# Nanobody design against a bacterial metal-binding protein

The target was a metal-binding protein from Alkalibaculum bacchi.

Target sequence: MDKKRTLNLYGFGCTPAMERVISAVDTMSHDEILIVNCDTSCVSGKIRRMCMEKNYRLEIYRIDKNTMRYIISFHNE

Starting nanobody, numbered sequentially along the chain: QVKLEESGGGSVQAGGSLRLSCAASGHLGSGKVMGWFRQVPGKEREGVARIILGSNITWYADSVRDRFTISQDNAKNTVYLQMNSLKLEDTAIYYCTLDYDWDSLDRDDADVWGQGTQVTVSS

Structure prediction before any mutation:
Amino acid sequence: MDKKRTLNLYGFGCTPAMERVISAVDTMSHDEILIVNCDTSCVSGKIRRMCMEKNYRLEIYRIDKNTMRYIISFHNE
Amino acid sequence: QVKLEESGGGSVQAGGSLRLSCAASGHLGSGKVMGWFRQVPGKEREGVARIILGSNITWYADSVRDRFTISQDNAKNTVYLQMNSLKLEDTAIYYCTLDYDWDSLDRDDADVWGQGTQVTVSS
Repeated sequence: MDKKRTLNLYGFGCTPAMERVISAVDTMSHDEILIVNCDTSCVSGKIRRMCMEKNYRLEIYRIDKNTMRYIISFHNE
Repeated sequence: QVKLEESGGGSVQAGGSLRLSCAASGHLGSGKVMGWFRQVPGKEREGVARIILGSNITWYADSVRDRFTISQDNAKNTVYLQMNSLKLEDTAIYYCTLDYDWDSLDRDDADVWGQGTQVTVSS
């Protein structure tokens, strides 16, 4: 049922990190869950804006001092 | 003037569950953030869980990952915190909070604070 895809973005600048997130989201099917692990703080605001605008589900966790985990999916409809 | 009414606190054995509720009185616009902070007396407060009202966007502290779940009932201006698999270190005063700006999801403060409710986990 759920297909999980993990995207590890460590050491990226803001623009290349977000480009990879967008590319992954653009290829998601409705039963997929995208897990993004990222150490670039500016990505948090961009991911939140994207998920709000498209009404995606987003769960955010802090993994450690510099790393956030974003769990993105289409469900809730 | 928004007022927060908290409920659901209490005592429970380790491994147990509790559900906190927080209802906002007054007029709420879209894009508000509600959630909980907690504080052990003598220590700094910490964010626990936050949600952007009217959306499916949530934030959690890593210490509660996979154990706590925040949810909302927009018709009642109410958010809930389901706390499962409770540990001794979850003992704290839990404060319901509200922020007027959706961009405050992971902010280390809040615009409006409830009175706090005690959660006590015993062995």

All structures and binding effects here were computed, and none was tested experimentally.

## Round 1: I57Y/T58F/D103N

The starting design served as the first template. It had no reliable pose, so its Ile57 and Thr58 (CDR2) and Asp103 (CDR3) had no assignable contacts. I57Y/T58F/D103N likely made it a looser binder. The pose stayed uncertain, leaving the loss unexplained.

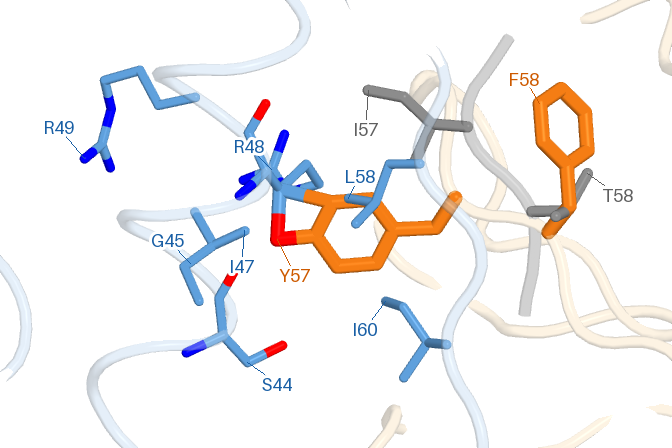
I57Y/T58F with target Arg48, Leu58 and Ile60, showing old side chains in gray, new ones in orange and target residues in blue. Each close-up shows one of several predicted models, with close polar atoms joined by dashes; the text follows the consensus of the predictions, so the two can differ.

## Round 2: I57F/W59R

Binder Ile57 and Trp59, both in CDR2, likewise lacked known partners. Modeling suggested that I57F/W59R may have rendered the binder less potent at binding the target. Again no dependable pose emerged, and the template stayed.

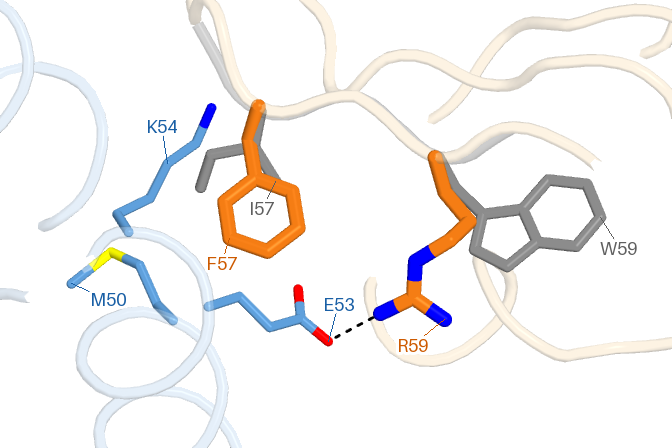
I57F/W59R with target Met50, Glu53 and Lys54, the old binder laid onto the new pose.

## Round 3: I57N/W59L/D106K

These changes replaced the same CDR2 pair and binder Asp106 in CDR3, whose contacts were also unknown. The I57N/W59L/D106K form was predicted to perform worse than the template. It too could not be placed with confidence and was dropped.

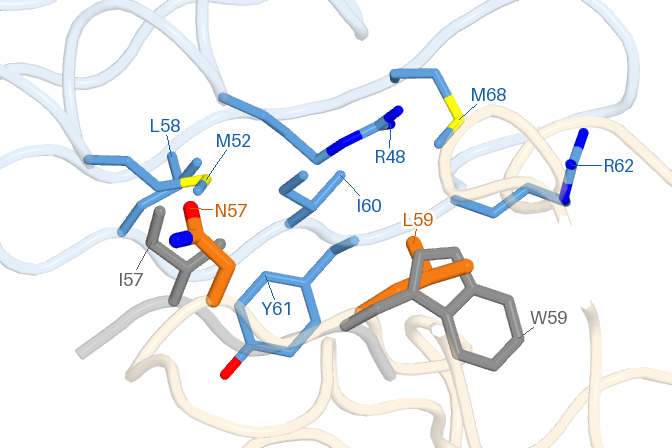
I57N/W59L with target Met52, Leu58 and Ile60.

## Round 4: L105F

Binder Leu105 in CDR3 had no established contacts. In the L105F variant, the predicted hold on the target was stronger, and it became the template. A credible pose appeared, with Phe105 against Arg48 on a target helix. A flat ring can rest along an arginine side chain, which may have anchored the loop.

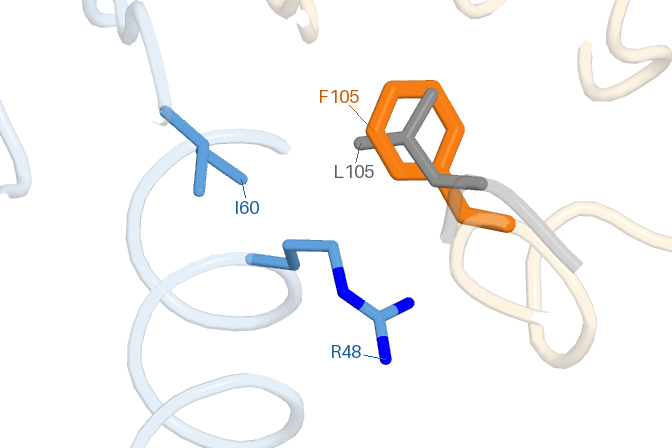
L105F with target Arg48 and Ile60.

## Round 5: N56D

Binder Asn56 in CDR2 lay against target Arg57 and His75, hydrogen-bonded to His75, and paired its backbone with target Leu58. N56D decreased the predicted affinity and was rejected. The pose became uncertain again, so the cause was unclear, although an acid near arginine would ordinarily seem favorable.

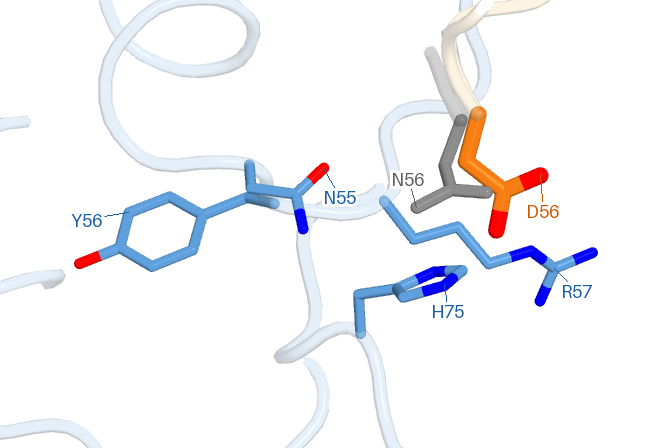
N56D with target Arg57 and His75.

## Round 6: S55Y/Y100S/W102P

Binder Ser55 in CDR2 touched target Met52. In CDR3, Tyr100 had no lasting contact, while Trp102 covered target Arg48, Arg49 and Met52 and made a backbone hydrogen bond to Arg48. What S55Y/Y100S/W102P did, basically, was boost predicted binding, giving a new template.

Binder Tyr55 and Pro102 both met target Met52, Pro102 kept the backbone bond, and Ser100 remained unengaged. Binder Ile52 gained packing and Asp103 a salt bridge with target Arg48, though Asn56 lost its bond to target His75. Proline may have stiffened the loop and made room near Arg48, but no change could be credited alone.

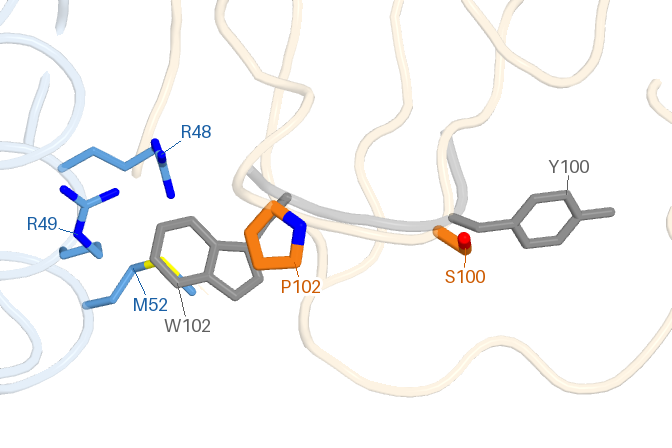
W102P/Y100S with target Arg48, Arg49 and Met52.

## Round 7: N56D/D103Y

Binder Asn56 touched target Arg57 and paired with Leu58, while binder Asp103 formed salt bridges with target Arg48 and Arg49. N56D/D103Y likely made the binder looser than the template, which was kept.

Binder Asp56 gained a salt bridge to target Arg57 and a hydrogen bond to His75. However, Tyr103 only grazed target Arg48, and Pro102 left target Met52. Losing the charge at 103 plausibly outweighed the new bonds.

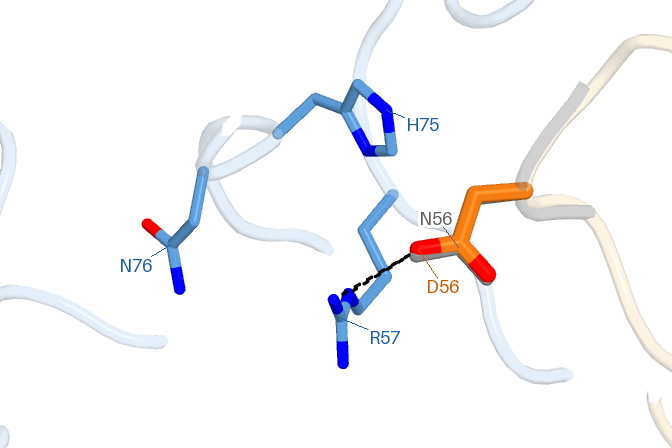
N56D with target Arg57 and His75.

## Round 8: Y55R

Binder Tyr55 rested on target Met52. The prediction was that Y55R may have rendered the binder far less potent at binding, so tyrosine stayed. Arg55 still touched Met52 and hydrogen-bonded to its backbone, but binder Pro102 lost its contact there. A flexible, charged chain probably covered methionine less well than a ring did.

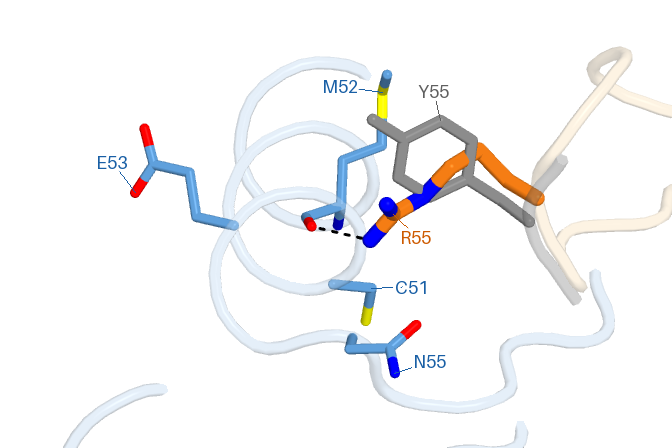
Y55R with target Met52 and Glu53.

## Round 9: N56V/F105Y

Binder Asn56 lay beside target Arg57, and binder Phe105 against target Arg48 and Ile60. The N56V/F105Y form was predicted to perform about on a par with the template and was not adopted.

Val56 kept the backbone pairing and added contact with target His75. Tyr105 kept the ring's packing and hydrogen-bonded to target Ser44, while binder Pro102 reached target Arg48. The additions brought no net gain, perhaps because new hydrogen bonds must displace bonds to water.

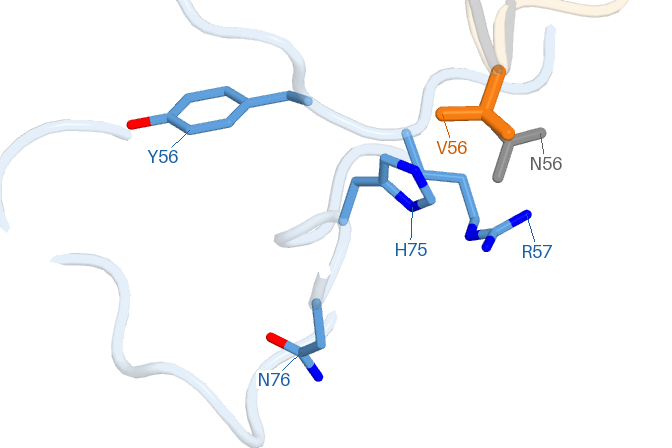
N56V with target Arg57 and His75.

## Round 10: I52Y/I57K/F105S

Binder Ile52 in CDR2 contacted target Arg48 and Met52, Ile57 nestled against target Cys51, Met52 and Leu58, and Phe105 covered target Arg48 and Ile60. In the I52Y/I57K/F105S variant, the predicted hold was far weaker, and it was discarded. No reliable pose survived, plausibly because nonpolar packing was disturbed throughout the site.

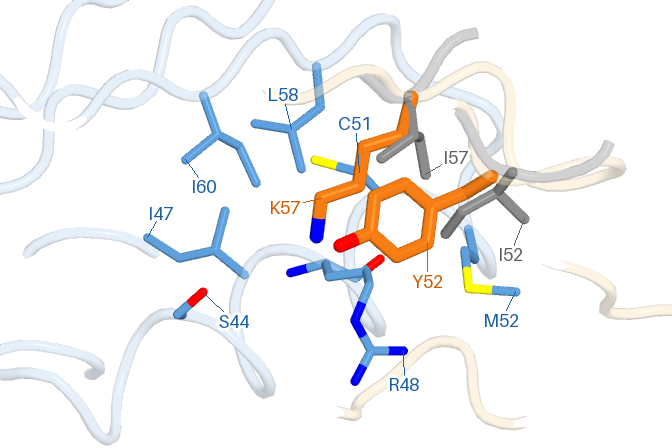
I57K/I52Y with target Arg48, Cys51, Met52 and Leu58, the variant laid onto the template's pose.

## Round 11: I52L/Y55R/D106E

Binder Ile52 touched target Arg48 and Met52, Tyr55 touched Met52, and Asp106 hydrogen-bonded to target Ser44. I52L/Y55R/D106E decreased the predicted affinity, leaving the template in place.

Leu52 lost target Arg48, Arg55 only hydrogen-bonded to the target Met52 backbone, and Pro102 slipped off Met52. Glu106 instead formed a salt bridge with target Arg62 and touched Met68. The loss was milder than with Y55R alone, so the other changes together may have partly compensated.

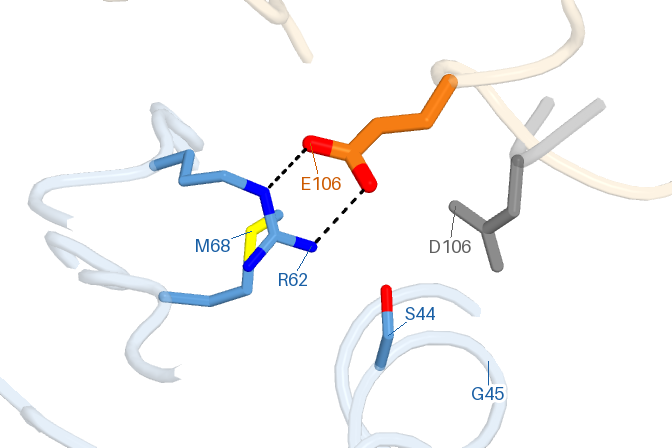
D106E with target Ser44, Arg62 and Met68.

## Round 12: I57Y/D103G/F105L

Binder Ile57 sat against target Cys51, Met52 and Leu58, Asp103 bridged target Arg48 and Arg49, and Phe105 met target Arg48 and Ile60. Basically, I57Y/D103G/F105L reduced predicted binding sharply, and it was rejected. The pose was no longer trustworthy. Crowding at 57, the missing charge and the reversal of round 4 could each have contributed.

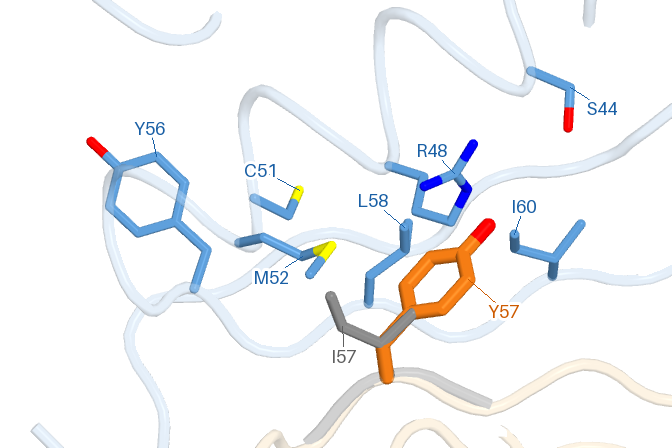
I57Y with target Cys51, Met52 and Leu58, the variant laid onto the template's pose.

## Round 13: Y55A

This change removed the binder ring lying on target Met52. Y55A likely made the binder looser, and tyrosine was retained. Ala55 scarcely reached Met52 and binder Pro102 lost it, although Ile57 picked up target Arg48. A methyl group was probably too small to cover the methionine.

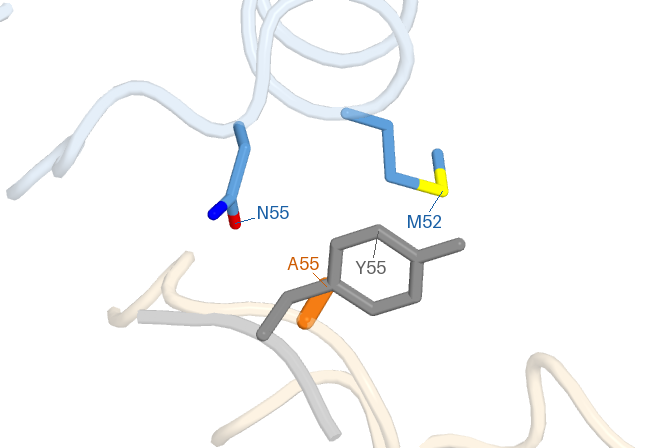
Y55A with target Met52 and Asn55.

## Round 14: I57L

Binder Ile57 contacted target Cys51 and Met52 on the helix and Leu58 on a strand. In the models, I57L appeared to render the binder far less potent at binding, so isoleucine stayed. Leu57 kept Met52 and Leu58 but traded Cys51 for target Arg48. Since the two residues are isomers, branching shape probably mattered here beyond hydrophobicity.

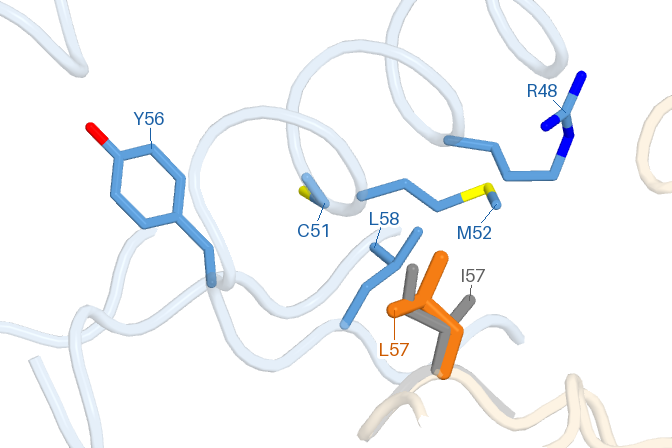
I57L with target Arg48, Cys51, Met52 and Leu58.

## Round 15: I52F

Binder Ile52 lay against target Arg48 and Met52. The I52F form was predicted to perform worse than the template and was set aside. Phe52 kept both partners, but binder Ile57 gained target Arg48 and Pro102 lost target Met52. The larger ring may have displaced its neighbors.

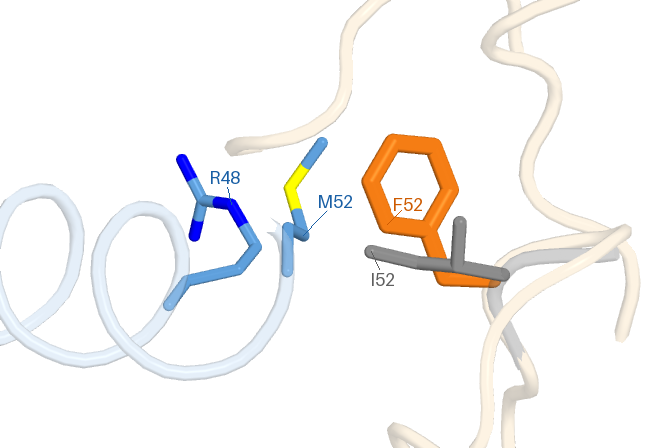
I52F with target Arg48 and Met52.

## Round 16: N56D/T58R

Binder Asn56 touched target Arg57 and paired with Leu58, while binder Thr58 made backbone hydrogen bonds with target Leu58 and Ile60. In the N56D/T58R variant, the predicted hold was far stronger, and both changes were kept.

The backbone pairing persisted. Binder Asp56 formed a salt bridge with target Arg57 and touched His75, and Asp106 gained a salt bridge with target Arg48. Binder Tyr60 lost its packing on target Tyr61, and Pro102 its backbone bond to target Arg48.

Binder Arg58 sat near the like-charged target Arg57, so its contacts did not explain the gain. N56D had fared worse in rounds 5 and 7, and T58R was never tried alone. The benefit may therefore have depended on the combination and its template.

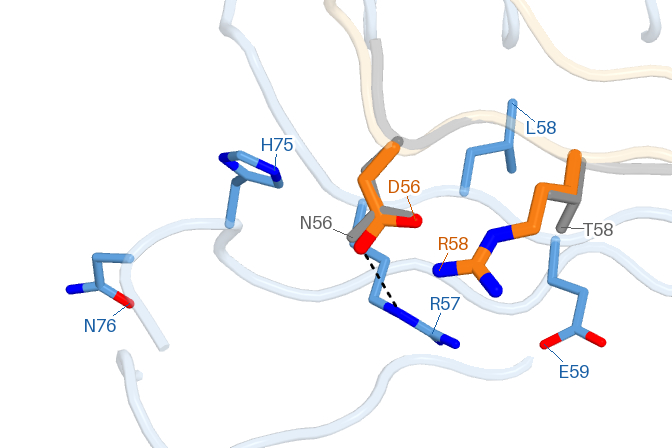
N56D/T58R with target Arg57, Leu58, Glu59 and His75.

## The final design

The best design carried S55Y/N56D/T58R/Y100S/W102P/L105F. It had a confidently modeled interface and far better predicted binding than the start.

Final sequence: QVKLEESGGGSVQAGGSLRLSCAASGHLGSGKVMGWFRQVPGKEREGVARIILGYDIRWYADSVRDRFTISQDNAKNTVYLQMNSLKLEDTAIYYCTLDSDPDSFDRDDADVWGQGTQVTVSS

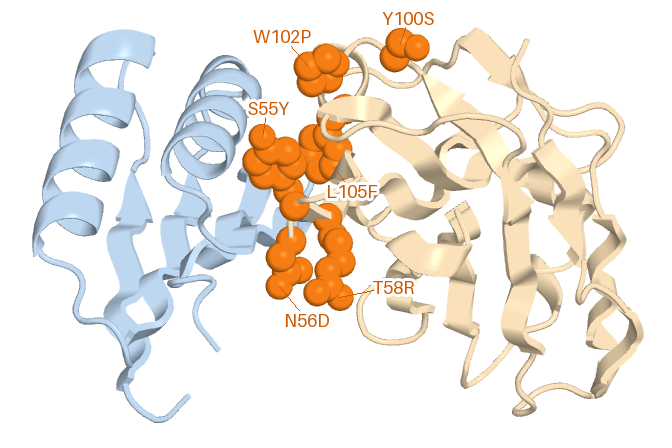
The final complex, with the target pale blue, the binder pale orange and side chains differing from the start as orange spheres.

## What this target wants

The predictions favored close nonpolar packing around target Met52, supplied by binder Ile52, Tyr55, Ile57 and Pro102. Isoleucine suited 52 and especially 57, while 55 favored a ring. Target Arg48 and Ile60 favored an aromatic residue at binder 105, where tyrosine also appeared tolerable.

Binder acids complemented the target's arginines: Asp103 met Arg48 and Arg49, Asp106 met Arg48, and Asp56 met Arg57, though Asp56 improved predictions only alongside binder Arg58. Binder positions 56, 58 and 60 paired through their backbones with the target strand at Leu58 and Ile60, supported by packing from binder Trp59, Asp62 and Arg65.

The predictions argued against leucine at binder 57, extra bulk at 52, and alanine or arginine at 55. Less directly, they disfavored removing the acid at 103 or the ring at 105. Added polar bonds did not by themselves ensure a predicted gain, particularly when packing on target Met52 was lost.